# Substitutions in an antibody Fv against a Nocardia MoaD/ThiS family protein

The target, a MoaD/ThiS family protein from Nocardia: MHTVILPAALRVHADGIPKVQCPGSTLDDVISHLTRQYPGIGSRIISADNTIRRFVNIYVDDEDVRSLNGMSTPLQEGATIIILSAVAGG

The starting Fv: VH: QVQLQQSGAELVKPGASVKLSCTPSGFDLSYLFMQWVKQRPEQGLEWIGRILAISGSIKYDPKFQGKATITADTSSNTAYLQLSSLTSEDTAVYYCASARLGSPPDRAMAYWGQGTTVTVSS VL: DIEMTQSPSSLGVSVGEKVTMSCKSSQNFLESGFPYNPLAWYQQKPGQSPKLLIYWASTRYSGVPDRFTGTGSGTDFTLTISSVKAEDLAVYYCQQGLSYPWTFGAGTKLELK

Modelled complex:
Amino acid sequence: MHTVILPAALRVHADGIPKVQCPGSTLDDVISHLTRQYPGIGSRIISADNTIRRFVNIYVDDEDVRSLNGMSTPLQEGATIIILSAVAGG
Amino acid sequence: QVQLQQSGAELVKPGASVKLSCTPSGFDLSYLFMQWVKQRPEQGLEWIGRILAISGSIKYDPKFQGKATITADTSSNTAYLQLSSLTSEDTAVYYCASARLGSPPDRAMAYWGQGTTVTVSS
Amino acid sequence: DIEMTQSPSSLGVSVGEKVTMSCKSSQNFLESGFPYNPLAWYQQKPGQSPKLLIYWASTRYSGVPDRFTGTGSGTDFTLTISSVKAEDLAVYYCQQGLSYPWTFGAGTKLELK
């Protein structure tokens, strides 16, 4: 199980919860699980081609995943995933 | 712009401990890589470690493990550096320095406090 | 730990001169897999906190004058001041952000002849 920390703009789609527990062996697994649990989150994080949206940053254990394997980034047990959005308003 | 306000100068005796503070103004500490840097008189810069309060992750230079303890209190928006078992080698200026999570520059320190002078005298 | 070696340790210059200083890394940044070189340059004037000049080896931080240029890749990095002003007299430090712990070079002191 991993802890996903959500930006304020996404919490409206997760019943206002700032943190969500998700299983998975890769970031892709976690985002898929998150999207099934909270409909509407996925399209705000990833594009239709399964790439991280331009104004979204994702950190796995404090490392930007664009510096790792992107969506294929492997996760150690108990990882912390931080999703940030630079988009104003919302 | 994030501004970092550090606590005042400390004059302490060998063997004592001191706790230094760093408070960002107008910005949530939780979203800063808050780092601590030591500078001995007329010497270079040494990175001590950093905390990212939103994740709870702390990293130390192994040279400072056991000497330094980095904490954060998100309710007061303040980060802390505690130095234990002080010796004359701990006499230095201590800076807090930070970068914003998710924004350039990353892996660097864009915002610096004014520094806190710690003097250890016997 | 990654060792950062700066040269020269001090450098005497006249106002208006071009200045170049070196920072060399014990590890090759190109082997890291990052899409950039996490190498920063700082300026520290006497009695002041360090100020960020350059990040990603070559990107000027906001408000930094054009006369400061960072170049380099891999293991060899250079800070250039195209026309030195009196206000540029300081110690300059490089810092690697490739792996923890972050480490700094020993600095290059820029002083008037």

The site centres on target strand residues I5, N57, Y59, T80, I82 and L84, which offer a largely hydrophobic surface. An acidic loop runs from D61 to D64, and helical residues R11, R66, S67 and L68 complete the site.

Binder residues are labelled heavy or light and numbered sequentially along each chain. All structures and binding outcomes here are computed predictions, with no measurement behind them. The starting Fv, which cannot be placed reliably on the target, serves as the current lead until a mutant improves on it.

## Heavy L101R and G102E

Heavy L101R and G102E together are expected to reduce affinity. They put opposite charges side by side in CDR-H3, replacing a hydrophobic side chain and a flexible glycine. Neither design docks convincingly, so contacts cannot explain the difference.

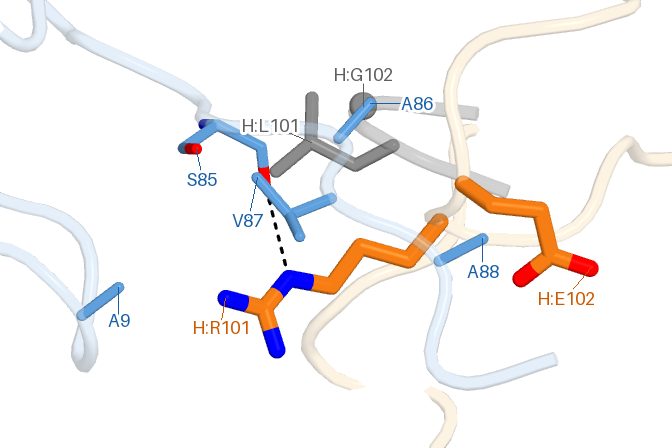
Heavy L101R and G102E near target A86 and V87, with the earlier binder overlaid on the mutant's pose, old side chains gray, new ones orange and target residues blue. Each close-up shows one of several predicted models, with close polar atoms joined by dashes; the discussion ignores those that don't recur across predictions.

## Heavy F33L and R107I, light P35A

Combining heavy F33L and R107I with light P35A gives a poorer predicted binder. An aromatic ring, a positive charge and a rigid proline disappear from separate loops. Placement stays uncertain, leaving the cause open.

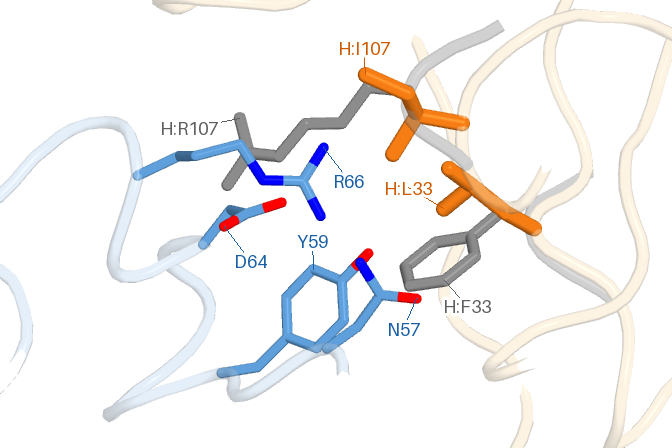
Heavy F33L and R107I near target Y59 and D64, with the earlier binder overlaid on the mutant's pose.

## Heavy S57Q and R107L

For heavy S57Q and R107L, the predicted effect is negative. CDR-H2 gains a longer polar side chain and CDR-H3 loses a charge, again without dependable contacts to interpret. The starting Fv remains the current lead.

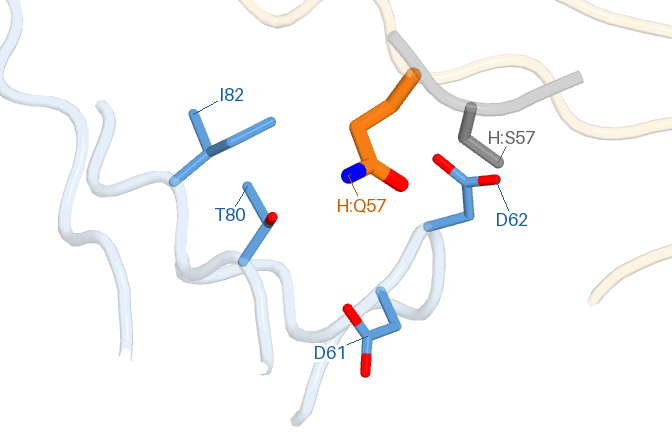
Heavy S57Q beside target D61, D62, T80 and I82.

## Heavy P105A, light P35L

Heavy P105A with light P35L is expected to enhance affinity greatly, and this mutant becomes the current lead. The Fv now adopts a well-defined position, with light L35 in CDR-L1 resting against target S67. Heavy A105 makes no lasting target contact.

Proline restricts the backbone, so replacing it may let either loop settle into a more suitable shape. The leucine contact may also contribute, but the pair cannot tell us which substitution matters more.

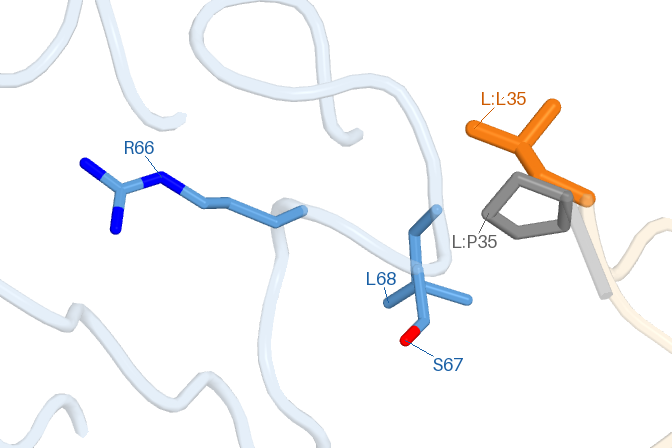
Light P35L near target R66, S67 and L68, with the earlier binder overlaid on the mutant's pose.

## Heavy F33L and I54L

The pairing of heavy F33L and I54L is expected to hurt badly. In the current lead, heavy F33 in CDR-H1 lies against target Y59 and D62, while heavy I54 in CDR-H2 meets target I5 and I82. The mutant has no reliable placement.

Both substitutions preserve hydrophobicity, which points to shape as the problem. Leucine may be unable to replace the broad ring of phenylalanine against a tyrosine, although that change is not tested alone.

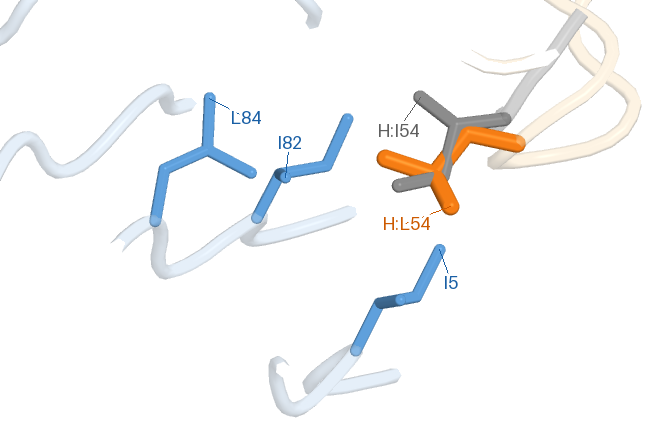
Heavy I54L beside target I5, I82 and L84.

## Heavy L101Y and R107Y

With heavy L101Y and R107Y, the Fv is a far poorer predicted binder. Heavy L101 ordinarily nestles among target Y59, I82 and L84, and heavy R107 forms a salt bridge with target E63. The mutant no longer docks clearly. Tyrosine may crowd the hydrophobic cluster at the first position, and it cannot preserve the charge pairing at the second.

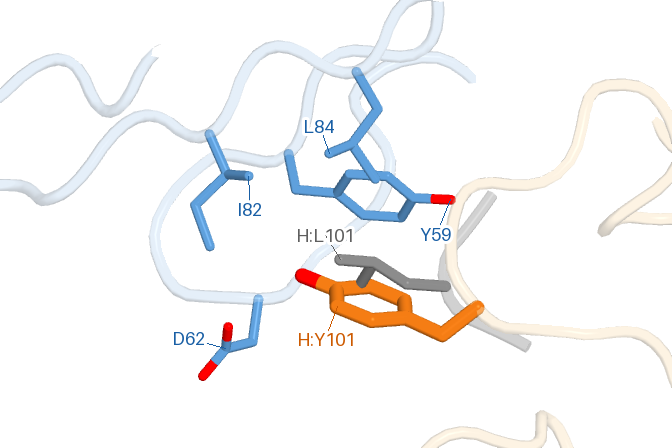
Heavy L101Y among target Y59, D62, I82 and L84.

## Heavy F33I, light L35D

Heavy F33I and light L35D have a strongly negative predicted effect, and the binding orientation becomes uncertain. The heavy-chain ring against target Y59 and D62 is removed again, while the light-chain leucine touching target S67 becomes a carboxylate. Lost aromatic packing is a plausible cause, as is added negative charge near an acidic site.

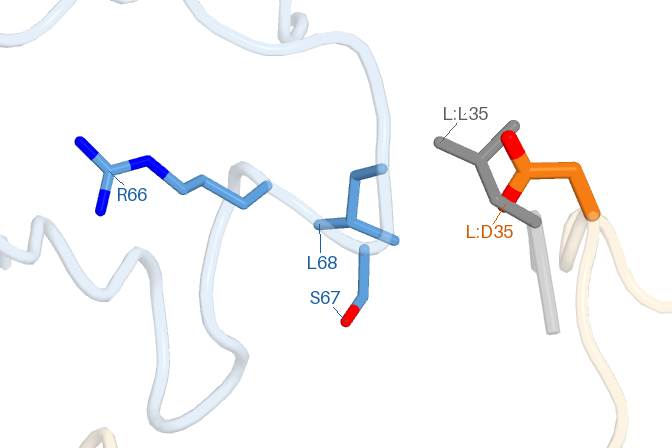
Light L35D near target R66, S67 and L68, with the mutant overlaid on the earlier pose.

## Heavy I54L and S57H

Heavy I54L together with S57H is expected to help, and both are carried into the current lead. Heavy L54 keeps the contacts with target I5 and I82. Heavy H57 hydrogen-bonds to target D62 as serine did, but also packs against it, and the unchanged heavy R50 gains packing there too.

The benefit may come from enclosing this aspartate more snugly while still satisfying its polar group. Since leucine is acceptable at heavy 54 here, F33L looks the likelier culprit in the earlier pairing with I54L.

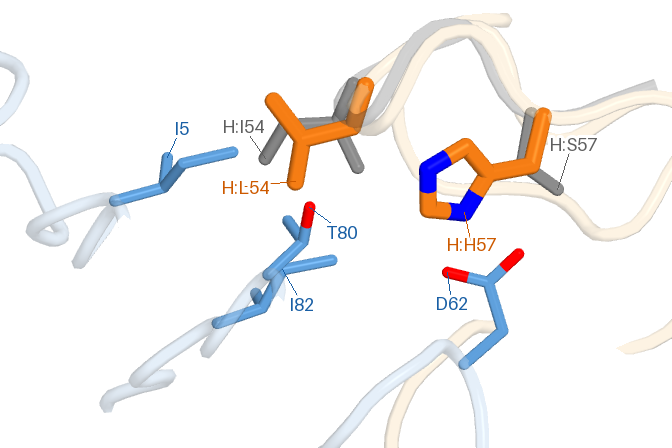
Heavy I54L and S57H with target I5, D62, T80 and I82.

## Heavy H57S and D106A, light L35P

Heavy H57S and D106A, joined by light L35P, are expected to reduce affinity sharply. The mutant gives up the histidine against target D62 and the hydrogen bond from heavy D106 to target Y59. It also restores proline at light 35, where leucine by now only grazes target R66.

No convincing complex results. Heavy D106 sits close to the like-charged target D64, but any relief from removing that repulsion appears to be outweighed.

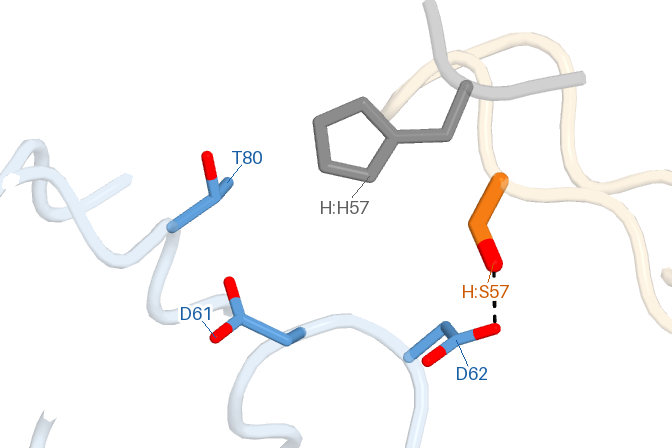
Heavy H57S beside target D61, D62 and T80.

## Heavy R50N and L54G

The mutant carrying heavy R50N and L54G is a much poorer predicted binder. Heavy R50 both packs against target D62 and forms a salt bridge with it, a role the shorter, neutral asparagine is ill suited to fill. Glycine at heavy 54 leaves no side chain to cover target I5 and I82. Either loss could explain why the Fv no longer finds a definite position.

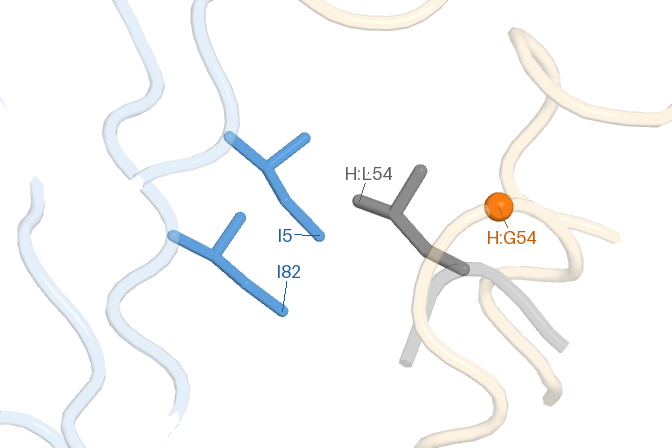
Heavy L54G opposite target I5 and I82.

## Heavy L52F and L101V

For heavy L52F with L101V, the predicted effect is large and negative. Heavy L52 lies against target D62, where a phenyl ring may be too bulky. Valine at heavy 101 may fall short of target Y59, I82 and L84, which leucine reaches. Both explanations are inferences from the current lead, because the mutant's placement is unresolved.

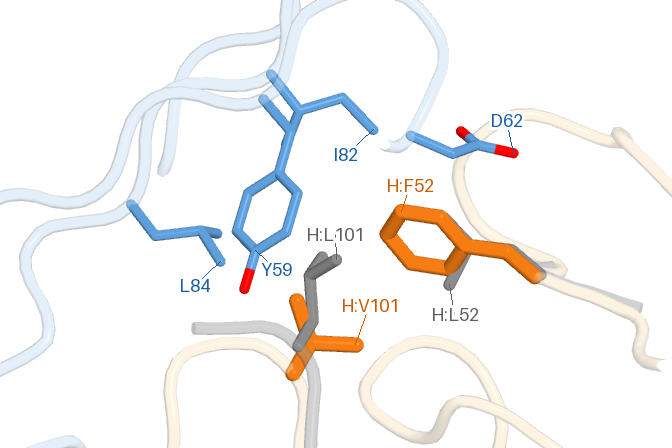
Heavy L52F and L101V with target Y59, D62, I82 and L84.

## Heavy R107H, light Y36R and P38D

Heavy R107H with light Y36R and P38D yields a better predicted binder, which becomes the current lead. At heavy 107, the salt bridge to target E63 gives way to a histidine hydrogen bond. Light R36 just brushes target S67, whereas the tyrosine had no persistent contact. Neither residue at light 38 engages the target steadily.

A hydrogen bond thus seems sufficient at target E63 in this setting. These modest contact changes do not clearly explain the gain, and no single substitution can take the credit.

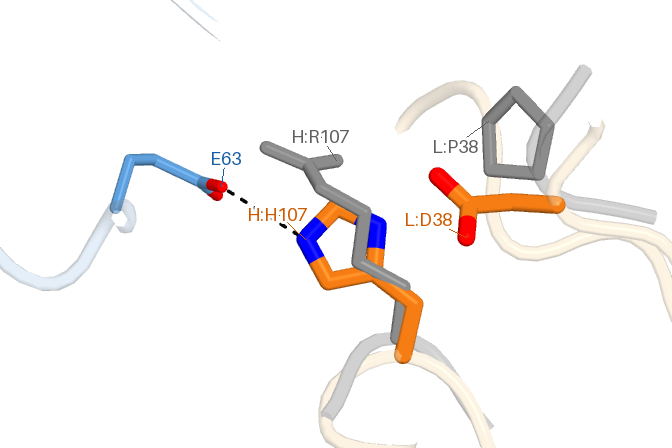
Heavy R107H and light P38D shown with target E63.

## Heavy L52N, S55D and H57Q

Changing CDR-H2 through heavy L52N, S55D and H57Q is expected to hurt severely. All three original residues surround target D62: heavy L52 provides packing, S55 a hydrogen bond, and H57 both. The mutant cannot be docked with confidence. Aspartate at heavy 55 would replace a hydrogen-bond donor with a like charge beside that carboxylate, and the two amides may fit less closely around it.

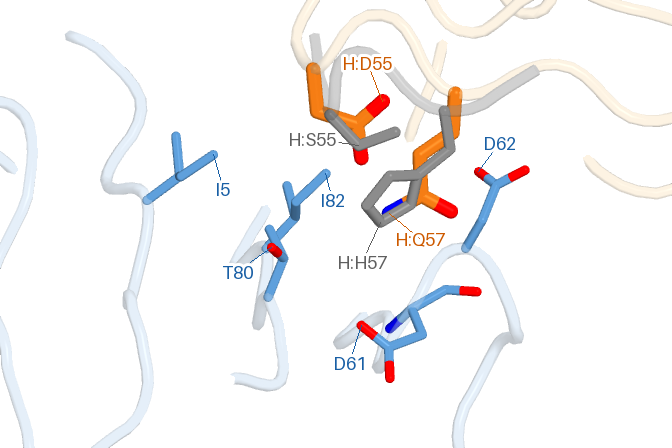
Heavy S55D and H57Q near target D61, D62 and T80.

## Heavy G102V and H107F

Heavy G102V and H107F are expected to reduce affinity greatly, leaving no well-defined complex. The backbone of heavy G102 hydrogen-bonds to target Y59, and a branched valine may disturb that close approach. Phenylalanine keeps a ring at heavy 107 but lacks the nitrogens that let histidine hydrogen-bond to target E63.

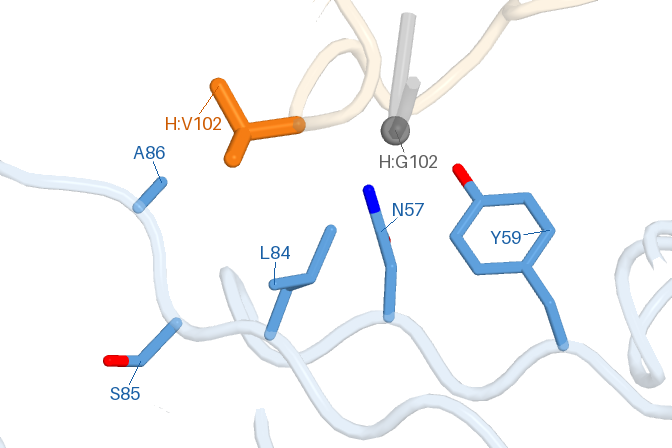
Heavy G102V near target N57, Y59 and L84.

## Heavy R50S, L54V and D106G

The predicted effect of heavy R50S, L54V and D106G is strongly negative. Every side chain shrinks. Serine cannot supply the salt bridge to target D62, valine has less reach toward target I5 and I82, and glycine lacks a side chain to bond with target Y59. Weakening several parts of the interface at once probably accounts for the uncertain docking.

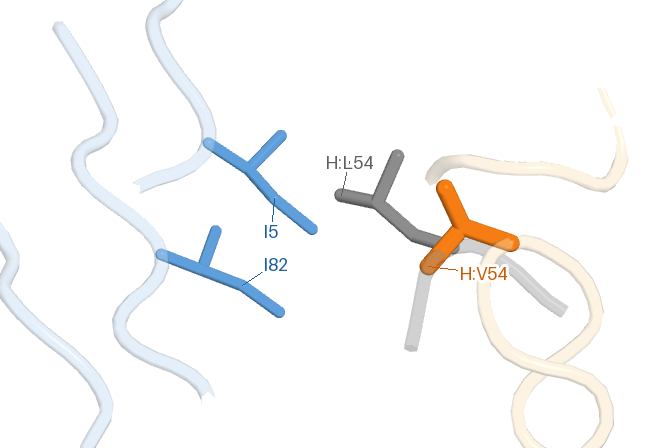
Heavy L54V near target I5 and I82, with the mutant overlaid on the earlier pose.

## Heavy F33R, L54Y and S55L

Introducing heavy F33R, L54Y and S55L makes a far poorer predicted binder, with no trustworthy orientation. A flexible cation replaces the ring against target Y59 and D62, and a larger tyrosine must fit by target I5 and I82. Leucine at heavy 55 also removes the hydroxyl available to target D62. Any of these could be responsible.

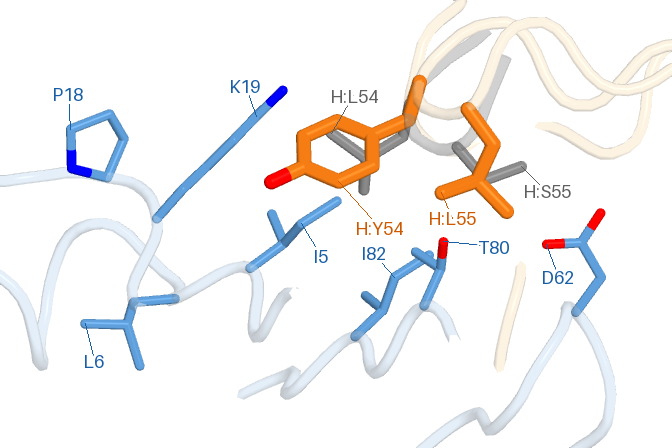
Heavy L54Y and S55L near target I5, D62 and I82, with the mutant overlaid on the earlier pose.

## Heavy R100F and G102Y

Heavy R100F with G102Y is expected to hurt greatly, and the Fv's position becomes unclear. Heavy R100 has no consistent target contact, so any effect there may involve loop shape or overall charge. Tyrosine at heavy 102, like valine, may disrupt the backbone hydrogen bond to target Y59, although neither replacement is tested alone.

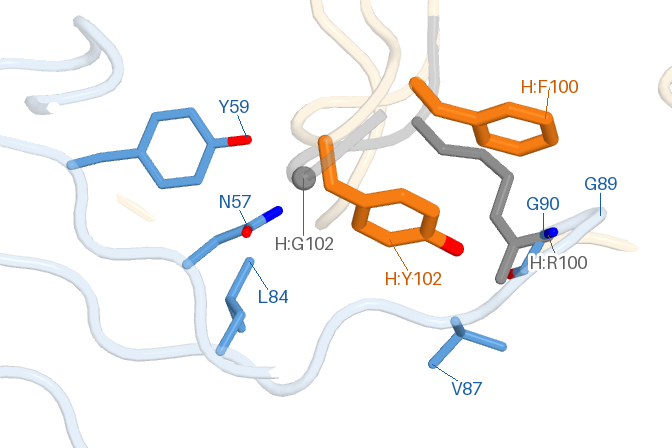
Heavy R100F and G102Y near target N57, Y59, L84 and V87.

## The final design

The best predicted binder carries heavy I54L, S57H, P105A and R107H with light P35L, Y36R and P38D. Its interface is modelled with confidence, and it is expected to bind far better than the starting Fv.

Its sequence: VH: QVQLQQSGAELVKPGASVKLSCTPSGFDLSYLFMQWVKQRPEQGLEWIGRILALSGHIKYDPKFQGKATITADTSSNTAYLQLSSLTSEDTAVYYCASARLGSPADHAMAYWGQGTTVTVSS VL: DIEMTQSPSSLGVSVGEKVTMSCKSSQNFLESGFLRNDLAWYQQKPGQSPKLLIYWASTRYSGVPDRFTGTGSGTDFTLTISSVKAEDLAVYYCQQGLSYPWTFGAGTKLELK

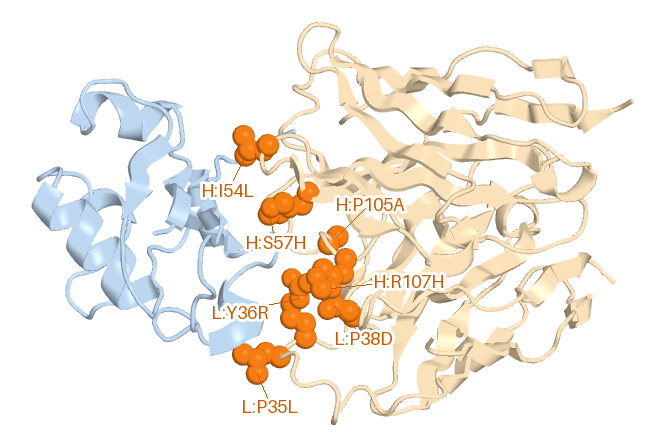
The whole final complex, with the target pale blue, the binder pale orange and side chains that differ from the start as orange spheres.

## What this target wants from a binder

The predictions favor a heavy-chain interface with closely fitted hydrophobic side chains over the target's strands. Leucine at heavy 54 covers target I5 and I82, leucine at heavy 101 meets target Y59, I82 and L84, and heavy Y31 adds packing on target L84. Target Y59 also takes an aromatic partner at heavy 33 and hydrogen bonds from heavy D106 and the backbone of heavy G102.

At the acidic loop, they favor positive charge and hydrogen-bond donors. Heavy R50, L52, S55 and H57 enclose target D62 with a salt bridge, packing and hydrogen bonds, while target E63 accepts histidine or arginine at heavy 107. Replacing the prolines at heavy 105 and light 35 together is also favored, despite little direct contact.

Because every mutant combines substitutions, the cautions for individual positions remain inferences. The predictions argue against losing the ring at heavy 33, enlarging or shrinking the leucines at heavy 54 and 101, adding a side chain at heavy 102, or trimming heavy D106. They also discourage stripping target D62 and E63 of their polar partners or placing a negative charge beside target D62.